A binder for this site on a PTS EIIA type-2 domain-containing protein had to cover a chemically mixed surface, where leucines and methionines lay among histidines and charged side chains. The problem was to bury the greasy parts without stranding polar groups away from water.

Target sequence: MTLIKSNNIFMDRNFTTLKEVMDFLSEQAIALGISDDQEAIYKSLIKREAEGSTGMMEGFAIPHAKDSSIKHTDIVIIQLNKKIEWESLDGGGIDFVIALFVPDSDAGTTHLKLLSQVARLLLHKDVTNGLKRAQSAEEIEKLLNEKLEEN

Starting binder, a 69-residue miniprotein: SLEEKIRLIVKFFLQHLPIDMGFSKKQVKKVEKAINYVMDGEDDKAEELIDKMNDEEKKAANTIVDFAQ

Here is the predicted structure of the unmutated complex.
């Protein structure tokens, strides 16, 4: 199971557009040591989004990047302080972002399995309610890692 | 409902297969058919179709089946 680190979790951000979120994710990919190539990450995120929006349901989106510059599989989380416009399966806006970063060398099955594990967590009301109620990165870290280990 | 959520997320996964795994439209339709069999309770038909898939198709189909159950 991939462990989610509190340093990768960003609380109460006031971004207002999808572009701001993608810019931030690209910046954090560098700051967190996920990649050496910020532009490649941004382009990967935008290209993926354009080919079919990564907004899911109930305010959650799972944007993801697959690129040769990605050094290891990692997850970055952003809790937004208000819903922003982002195409989604249920037509609602997005206020919780769970971004996946996967190396090209492991992308196929590993990517789909990680996406499936994250999506399964979002089926459970105790998880989604817990994420919405969380007051700190450490609360989100504990909740998600415990649930990922159980599955 | 939980079933409605699962069906939406399955649709999400199927939309991602060409991009994430390089699947052709035919490959996506084959995986979708197997998932529909599982969702409709026709497990024997799903198994027969999956058994005929190549290794990458099987991995994708089994991952999505595991999600849907």
């Amino acid at each position: 199971m991939t462990l989610i680190k509190s340093n990768n979790i960003f609380m109460d951000r006031n971004f207002t557009t999808l572009k701001e979120v993608m810019d931030f994710l690209s910046e954090q990919a560098i700051a967190l040591g996920i990649s050496d190539d910020q532009e490649a990450i941004y382009k990967s995120l935008i290209k993926r989004e354009a080919e079919g929006s990564t907004g899911m349901m109930e305010g959650f989106a799972i944007p993801h990047a697959k690129d040769s510059s990605i050094k290891h599989t990692d997850i970055v989380i952003i809790q937004l302080n208000k819903k922003i416009e982002w195409e989604s399966l249920d037509g609602g806006g997005i206020d919780f972002v769970i971004a996946l970063f996967v190396p090209d060398s492991d992308a196929g099955t590993t990517h789909l399995k990680l996406l499936s594990q994250v999506a399964r967590l979002l089926l459970h009301k105790d998880v989604t309610n817990g994420l919405k109620r969380a007051q700190s990165a450490e609360e989100i870290e504990k909740l998600l890692n415990e649930k990922l280990e159980e599955n | 409902s939980l079933e409605e959520k699962i069906r939406l997320i399955v649709k999400f996964f199927l939309q991602h297969l060409p991009i994430d795994m390089g699947f052709s439209k035919k490959q996506v339709k084959k995986v979708e058919k197997a998932i529909n069999y599982v969702m409709d309770g026709e497990d024997d038909k799903a198994e027969e179709l999956i058994d005929k898939m190549n290794d990458e198709e099987k991995k994708a189909a089994n991952t999505i089946v595991d999600f849907a159950q």

All structures and outcomes here were computed, so each verdict reflects a modelled interface and no affinity was measured. The binder faced the target with its first and fourth helices. Every swap was made in the binder, and each mutant was built on and compared with the best design so far.

The first mutant, Leu8Ile in helix 1, was predicted to be neutral. Isoleucine lay against the target's Met57 and Leu89 just as leucine had, suggesting that either branching pattern suited this patch. Leu8 stayed.

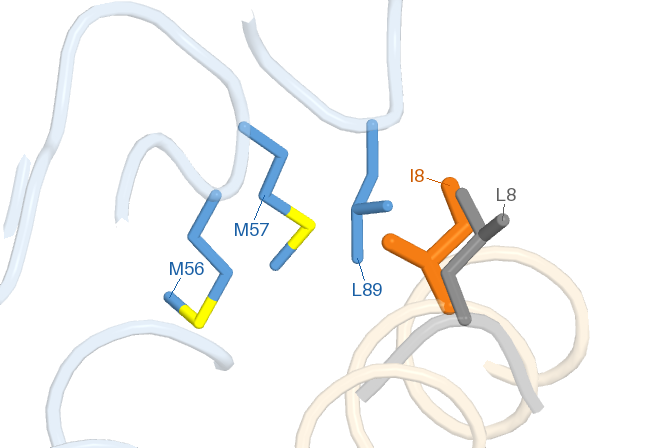
Leu8Ile near target Met56, Met57 and Leu89, with the old side chain in gray, the new one in orange and target residues in blue. Dashes in these pictures mark polar contacts in a single prediction; the text counts only contacts that most of the models share.

Phe67Gln, in helix 4, was expected to reduce affinity. The ring had covered the target's Ala119, Arg120 and Leu123, whereas glutamine hydrogen-bonded to Ser116. The binder's hydrogen bonds to target His64 and Lys66 also disappeared. New polar contacts apparently could not repay the lost nonpolar burial, and Phe67 remained.

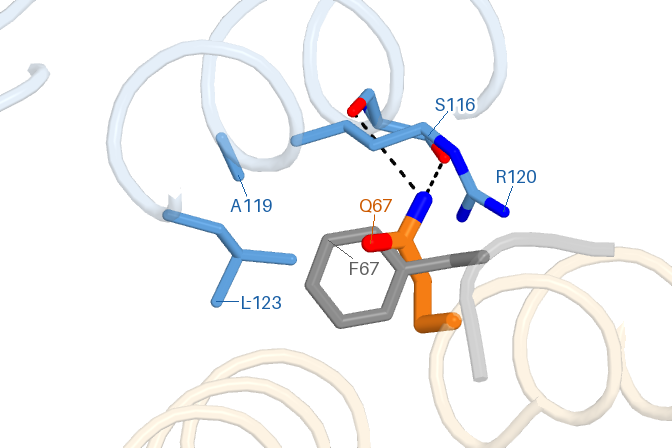
Phe67Gln with target Ser116, Ala119, Arg120 and Leu123.

For Ile9Ser with Asp20Pro, both in helix 1, the predicted effect was negative. Isoleucine had nestled among the target's Met56, Met57 and Leu123, which the small, polar serine hardly reached. Proline preserved the backbone hydrogen bond to target Lys66 and added contact with His111. Lost packing at position 9 was a plausible cause, but the swaps were not separated. Both were dropped.

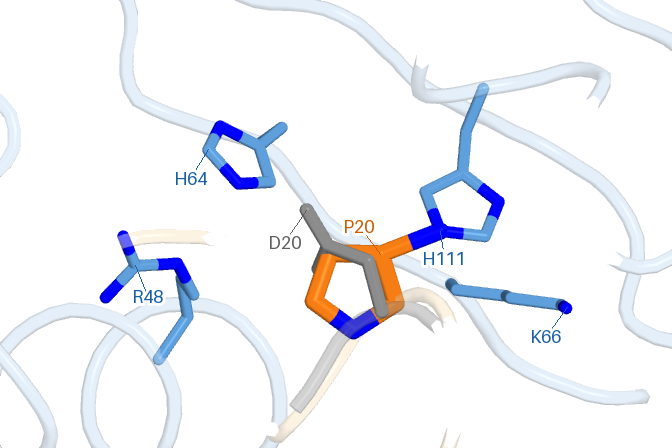
Asp20Pro with target Arg48, His64, Lys66 and His111.

Pro18His in helix 1, together with Lys59Ala in helix 4, was predicted to be beneficial. Neither residue at position 18 touched the target consistently, and alanine met the target's Thr109 as lysine had. The changes appeared nearby: binder Asp20 reached target Arg48 and took over from binder His16 in hydrogen-bonding to His64, while binder Met21 met target Leu112. Removing proline may have let the end of the helix settle differently, though neither swap could be credited alone. This mutant became the best design so far.

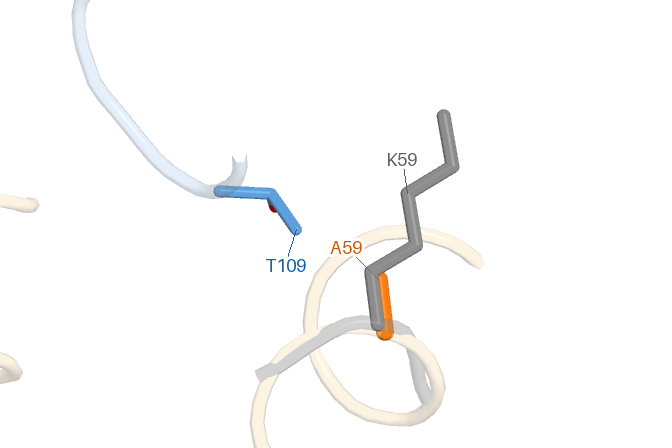
Lys59Ala beside target Thr109.

Asp20Ala left the model's expectation of binding about unchanged. Aspartate had formed a salt bridge with the target's Arg48 and hydrogen bonds with His64 and Lys66, while alanine made no lasting contact. Those polar interactions may have earned little more than it cost to strip water from them. Asp20 was nevertheless retained.

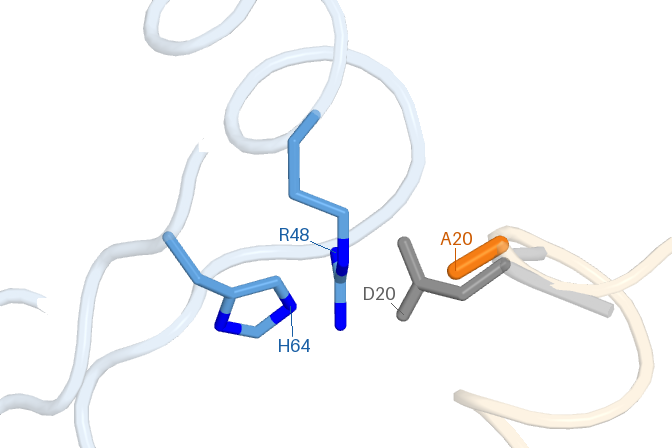
Asp20Ala with target Arg48 and His64.

Asp66Asn, in helix 4, was also predicted to be neutral. Both residues hydrogen-bonded to the target's Arg120 through their own backbone, which probably explained why the side-chain charge mattered so little. The swap was not kept.

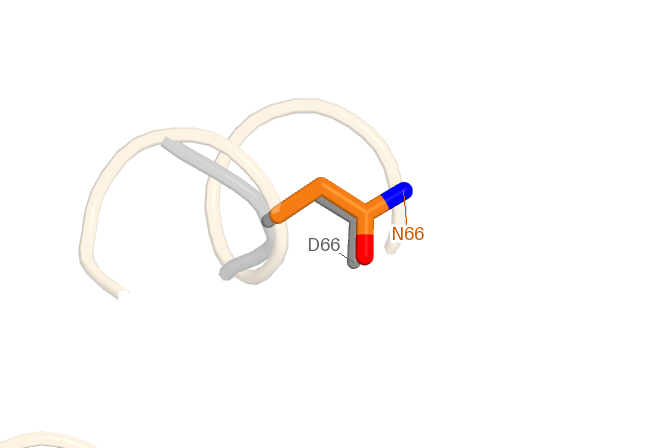
Asp66Asn, with no target residue near enough to be drawn.

With Ile6Phe in helix 1, the design was less likely to bind, by the model. Isoleucine had rested on the target's Leu123, but the larger ring only grazed it. Binder Phe13 also lost target Leu112, although binder Lys11 gained Leu89. The rigid ring seemed a poor fit despite being hydrophobic, and Ile6 stayed.

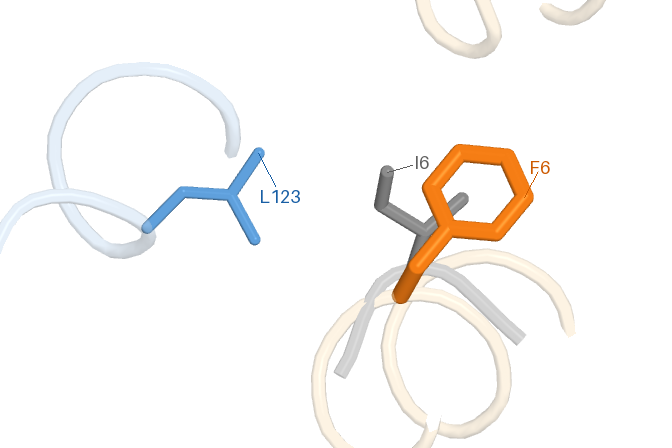
Ile6Phe beside target Leu123.

Lys5Leu, one position earlier, was predicted to be deleterious. Lysine had lain along the target's Met57 and formed a salt bridge with Glu58, while sitting near the like charge of Lys125. Leucine kept Met57 and added Leu123, but offered nothing polar to the charged neighbors, a possible reason for the decline. It was discarded.

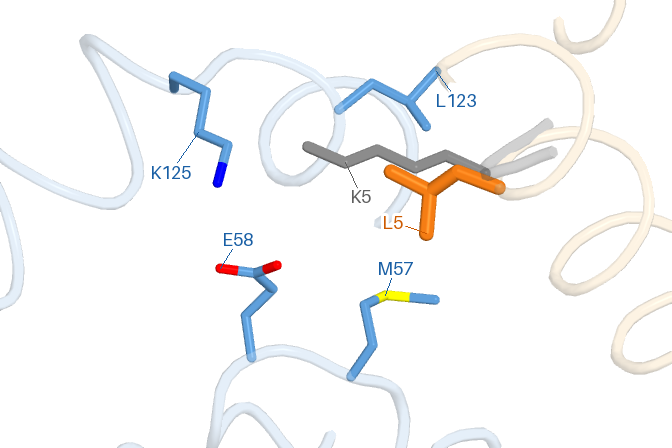
Lys5Leu with target Met57, Glu58, Leu123 and Lys125.

The predicted effect of Phe13Tyr, in the middle of helix 1, was negative. Phenylalanine had fitted against the target's Leu112, Leu115, Ser116 and Ala119, and tyrosine held only Leu112. Binder His16 and Thr63 lost Leu112, and binder Asp66 lost its bond to Arg120. The added hydroxyl probably found neither room nor a partner in this largely nonpolar spot, so Phe13 remained.

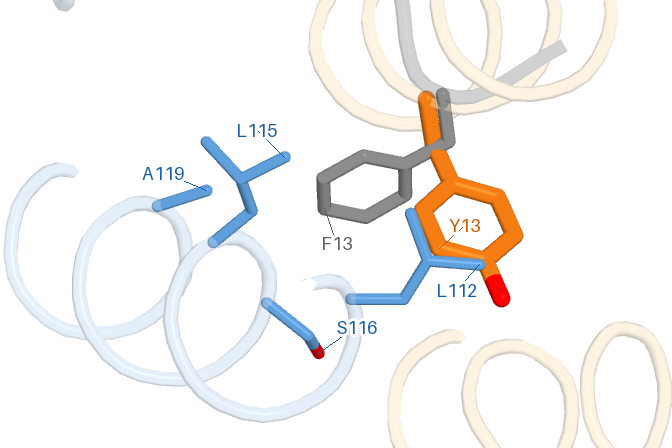
Phe13Tyr with target Leu112, Leu115, Ser116 and Ala119.

Lys5Gln was expected to leave affinity about the same. Glutamine kept contact with the target's Met57, giving up both the attraction to Glu58 and the possible repulsion from Lys125. Since leucine had also lost the salt bridge and fared worse, a flexible side chain with a polar tip seemed to matter more than the charge. Lys5 stayed.

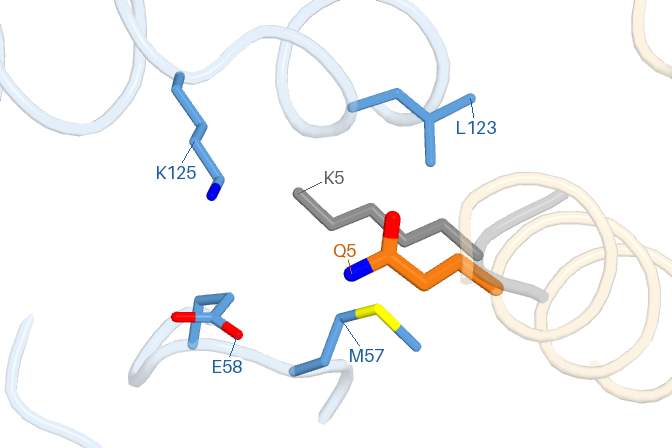
Lys5Gln with target Met57, Glu58, Leu123 and Lys125.

Leu2Val in helix 1 and Glu56Asp in helix 4 were jointly predicted to be neutral. Both shortened a side chain: valine no longer reached the target's Leu123, and aspartate lost glutamate's faint touch on Thr109. These peripheral contacts appeared dispensable, and neither swap was carried forward.

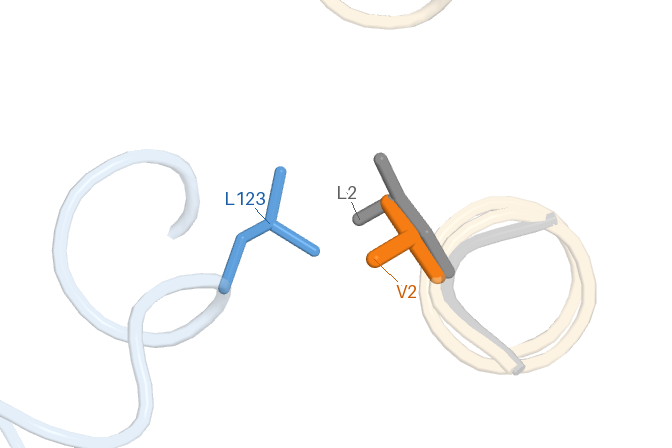
Leu2Val beside target Leu123.

His16Phe, in helix 1, was expected to enhance affinity by a large margin. Histidine had sat against the target's His111, Leu112 and Leu115, and phenylalanine kept these while extending to His64. Binder Ile9 also gained target Ala119, and binder Lys11 gained Leu89. A nonpolar ring probably suited this hollow because it could cover leucines and histidine rings without burying polar nitrogens. With Phe16 added to His18 and Ala59, this became the best design so far.

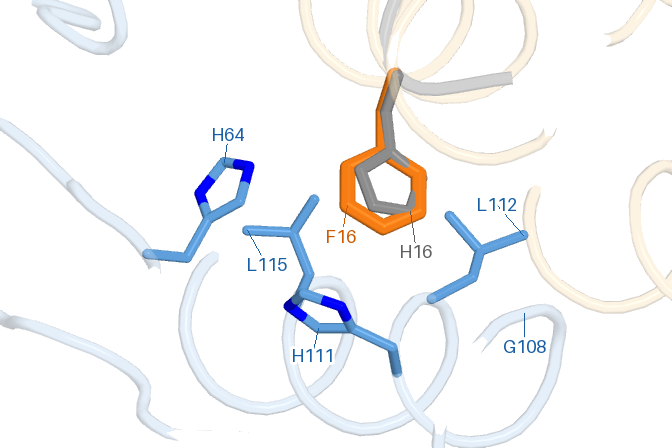
His16Phe with target His64, Gly108, His111, Leu112 and Leu115.

Phe13Leu had no clear predicted effect. Of the ring's partners on the target, leucine kept only Leu115, but binder Leu17 now reached Leu112 and may have compensated. Set beside the tyrosine mutant, this suggested that the position tolerated a smaller nonpolar group better than an added hydroxyl. Phe13 was retained.

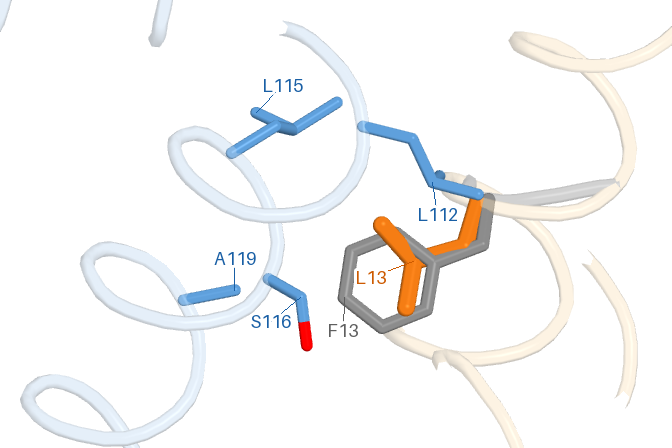
Phe13Leu with target Leu112, Leu115, Ser116 and Ala119.

Combining Lys5Tyr with Asp20Ser made the design far less likely to bind, by the model. Tyrosine kept the target's Met57 and replaced the Glu58 salt bridge with a hydrogen bond, while serine only brushed Arg48, His64 and Lys66. Binder Lys11 and Phe12 lost target Leu89, and binder Ile9 lost Ala119. Because alanine had been tolerated at position 20, a bulky tyrosine disturbing helix 1 was the likelier cause, but this pair could not establish it. Both swaps were dropped.

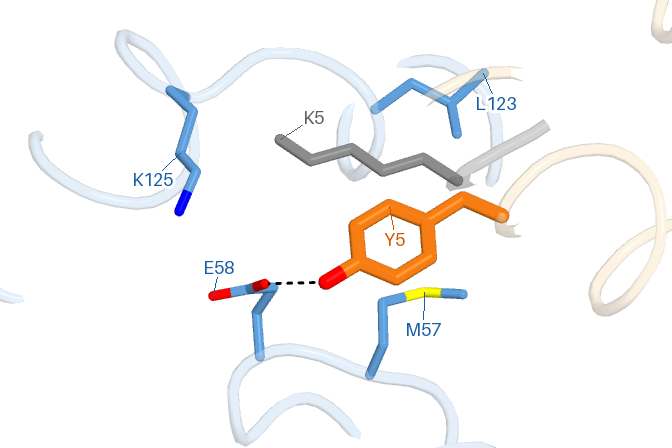
Lys5Tyr with target Met57, Glu58, Leu123 and Lys125.

Asp40Ala, in helix 2, was predicted to be neutral. Neither side chain made lasting contact with the target, so the interface presumably felt little of the lost charge. Asp40 stayed.

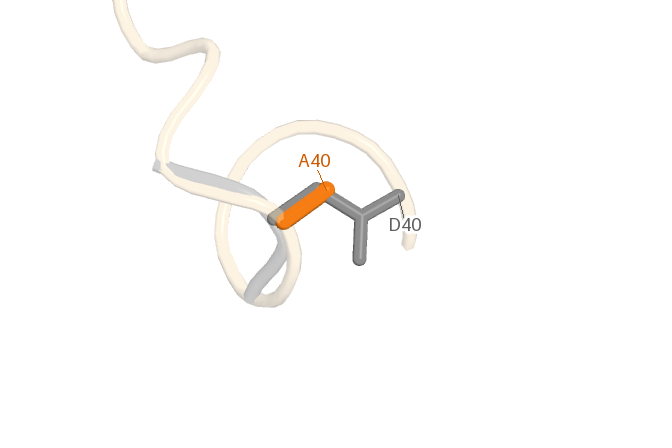
Asp40Ala, with no target residue within drawing range.

For Gln15Trp in helix 1, the predicted effect was negligible. Glutamine had only skimmed the target's Leu89, whereas tryptophan leaned on Glu51 and hydrogen-bonded to its backbone. Binder Lys11 meanwhile lost Leu89. The extra contact at this polar edge brought no evident return, and the swap was not kept.

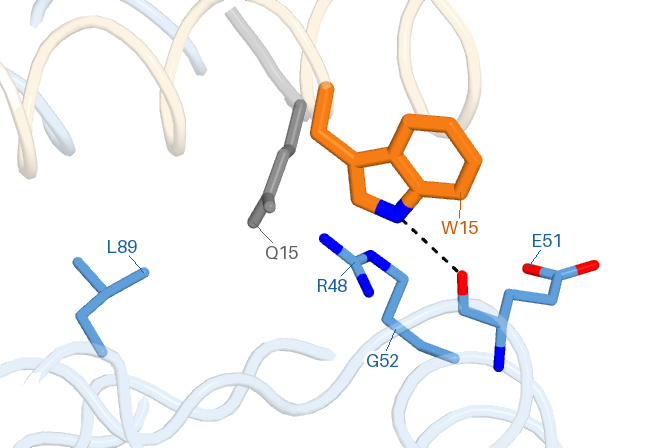
Gln15Trp with target Arg48, Glu51, Gly52 and Leu89.

Phe12Thr with Phe13Arg, adjacent in helix 1, was predicted to be strongly deleterious. Phe12 had covered the target's Thr54, Met56, Leu89 and Leu115, and Phe13 the neighboring patch from Leu112 to Ala119. The mutant could not be placed reliably on the target, so its contacts were unknown. Shrinking one ring and replacing the other with a charge probably dismantled the hydrophobic center, though each swap's share was unresolved. Both rings stayed.

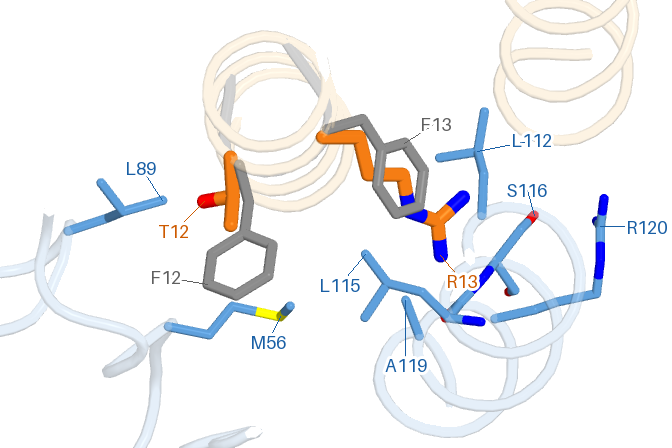
Phe12Thr and Phe13Arg, overlaid on the earlier design's pose, with target Met56, Leu89, Leu112, Leu115, Ser116, Ala119 and Arg120.

Phe13Leu, now paired with Ala68Val in helix 4, was expected to make little difference to affinity. Leucine again held only the target's Leu115, with binder Leu17 reaching Leu112. Valine just grazed target Arg120, where alanine had made no regular contact. It apparently added little, and neither swap was adopted.

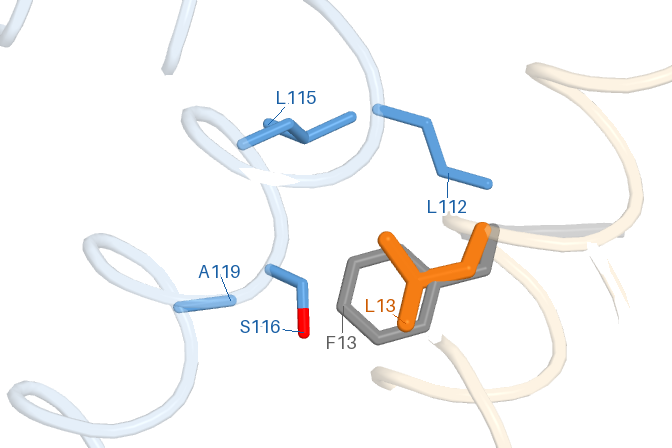
Phe13Leu with target Leu112, Leu115, Ser116 and Ala119.

Leu2Gln, at the start of helix 1, was predicted to be neutral. Leucine's packing against the target's Leu123 gave way to a hydrogen bond with that residue's backbone. As with valine, the position seemed undemanding, and Leu2 remained.

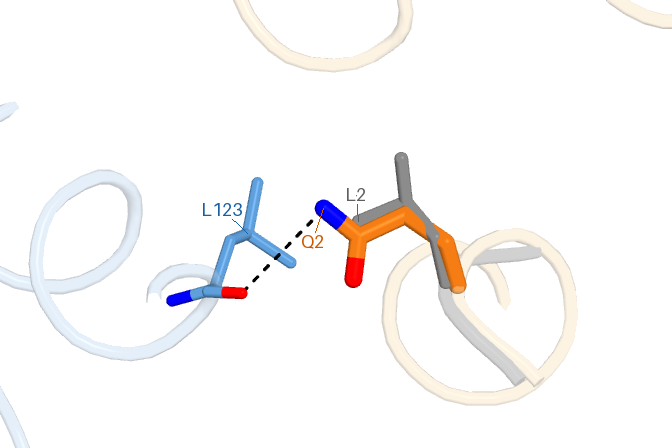
Leu2Gln beside target Leu123.

The best design overall carried His16Phe, Pro18His and Lys59Ala. The model placed it confidently on the target and rated it far more likely to bind than the starting design.

Final binder: SLEEKIRLIVKFFLQFLHIDMGFSKKQVKKVEKAINYVMDGEDDKAEELIDKMNDEEKAAANTIVDFAQ

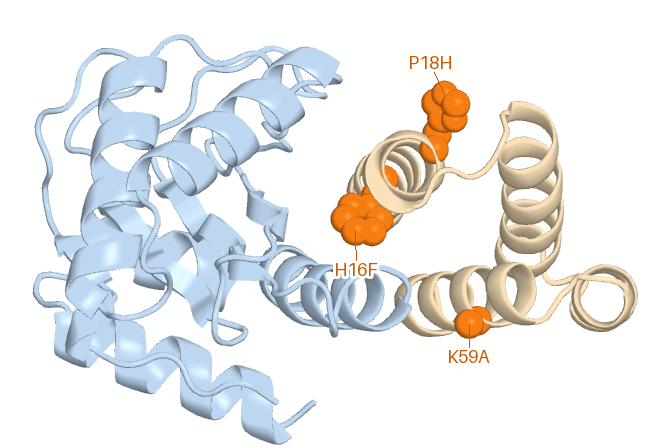
The whole final complex, with the target in pale blue, the binder in pale orange and side chains that differ from the start as orange spheres.

The predictions favored a continuous nonpolar face on helix 1, with Ile9, Phe12, Phe13 and Phe16 covering the target from Met56 and Met57 across Leu115 to His64 and His111. Phenylalanine at binder position 16 had the clearest individual support, while positions 9 and 12 were changed only in pairs. Position 13 accepted phenylalanine or leucine. Around the target's Leu123, the model preferred isoleucine at binder position 6 and phenylalanine at 67, and near the target's Glu58 it preferred a flexible, polar-tipped lysine or glutamine at binder position 5. His18 and Ala59 were supported only together, and binder positions 2, 8, 15, 20, 40 and 66 tolerated the single swaps tried. By these predictions, the things to avoid were polar or charged replacements in the hydrophobic center or at 67, an aromatic ring at 6, and leucine or possibly tyrosine at 5.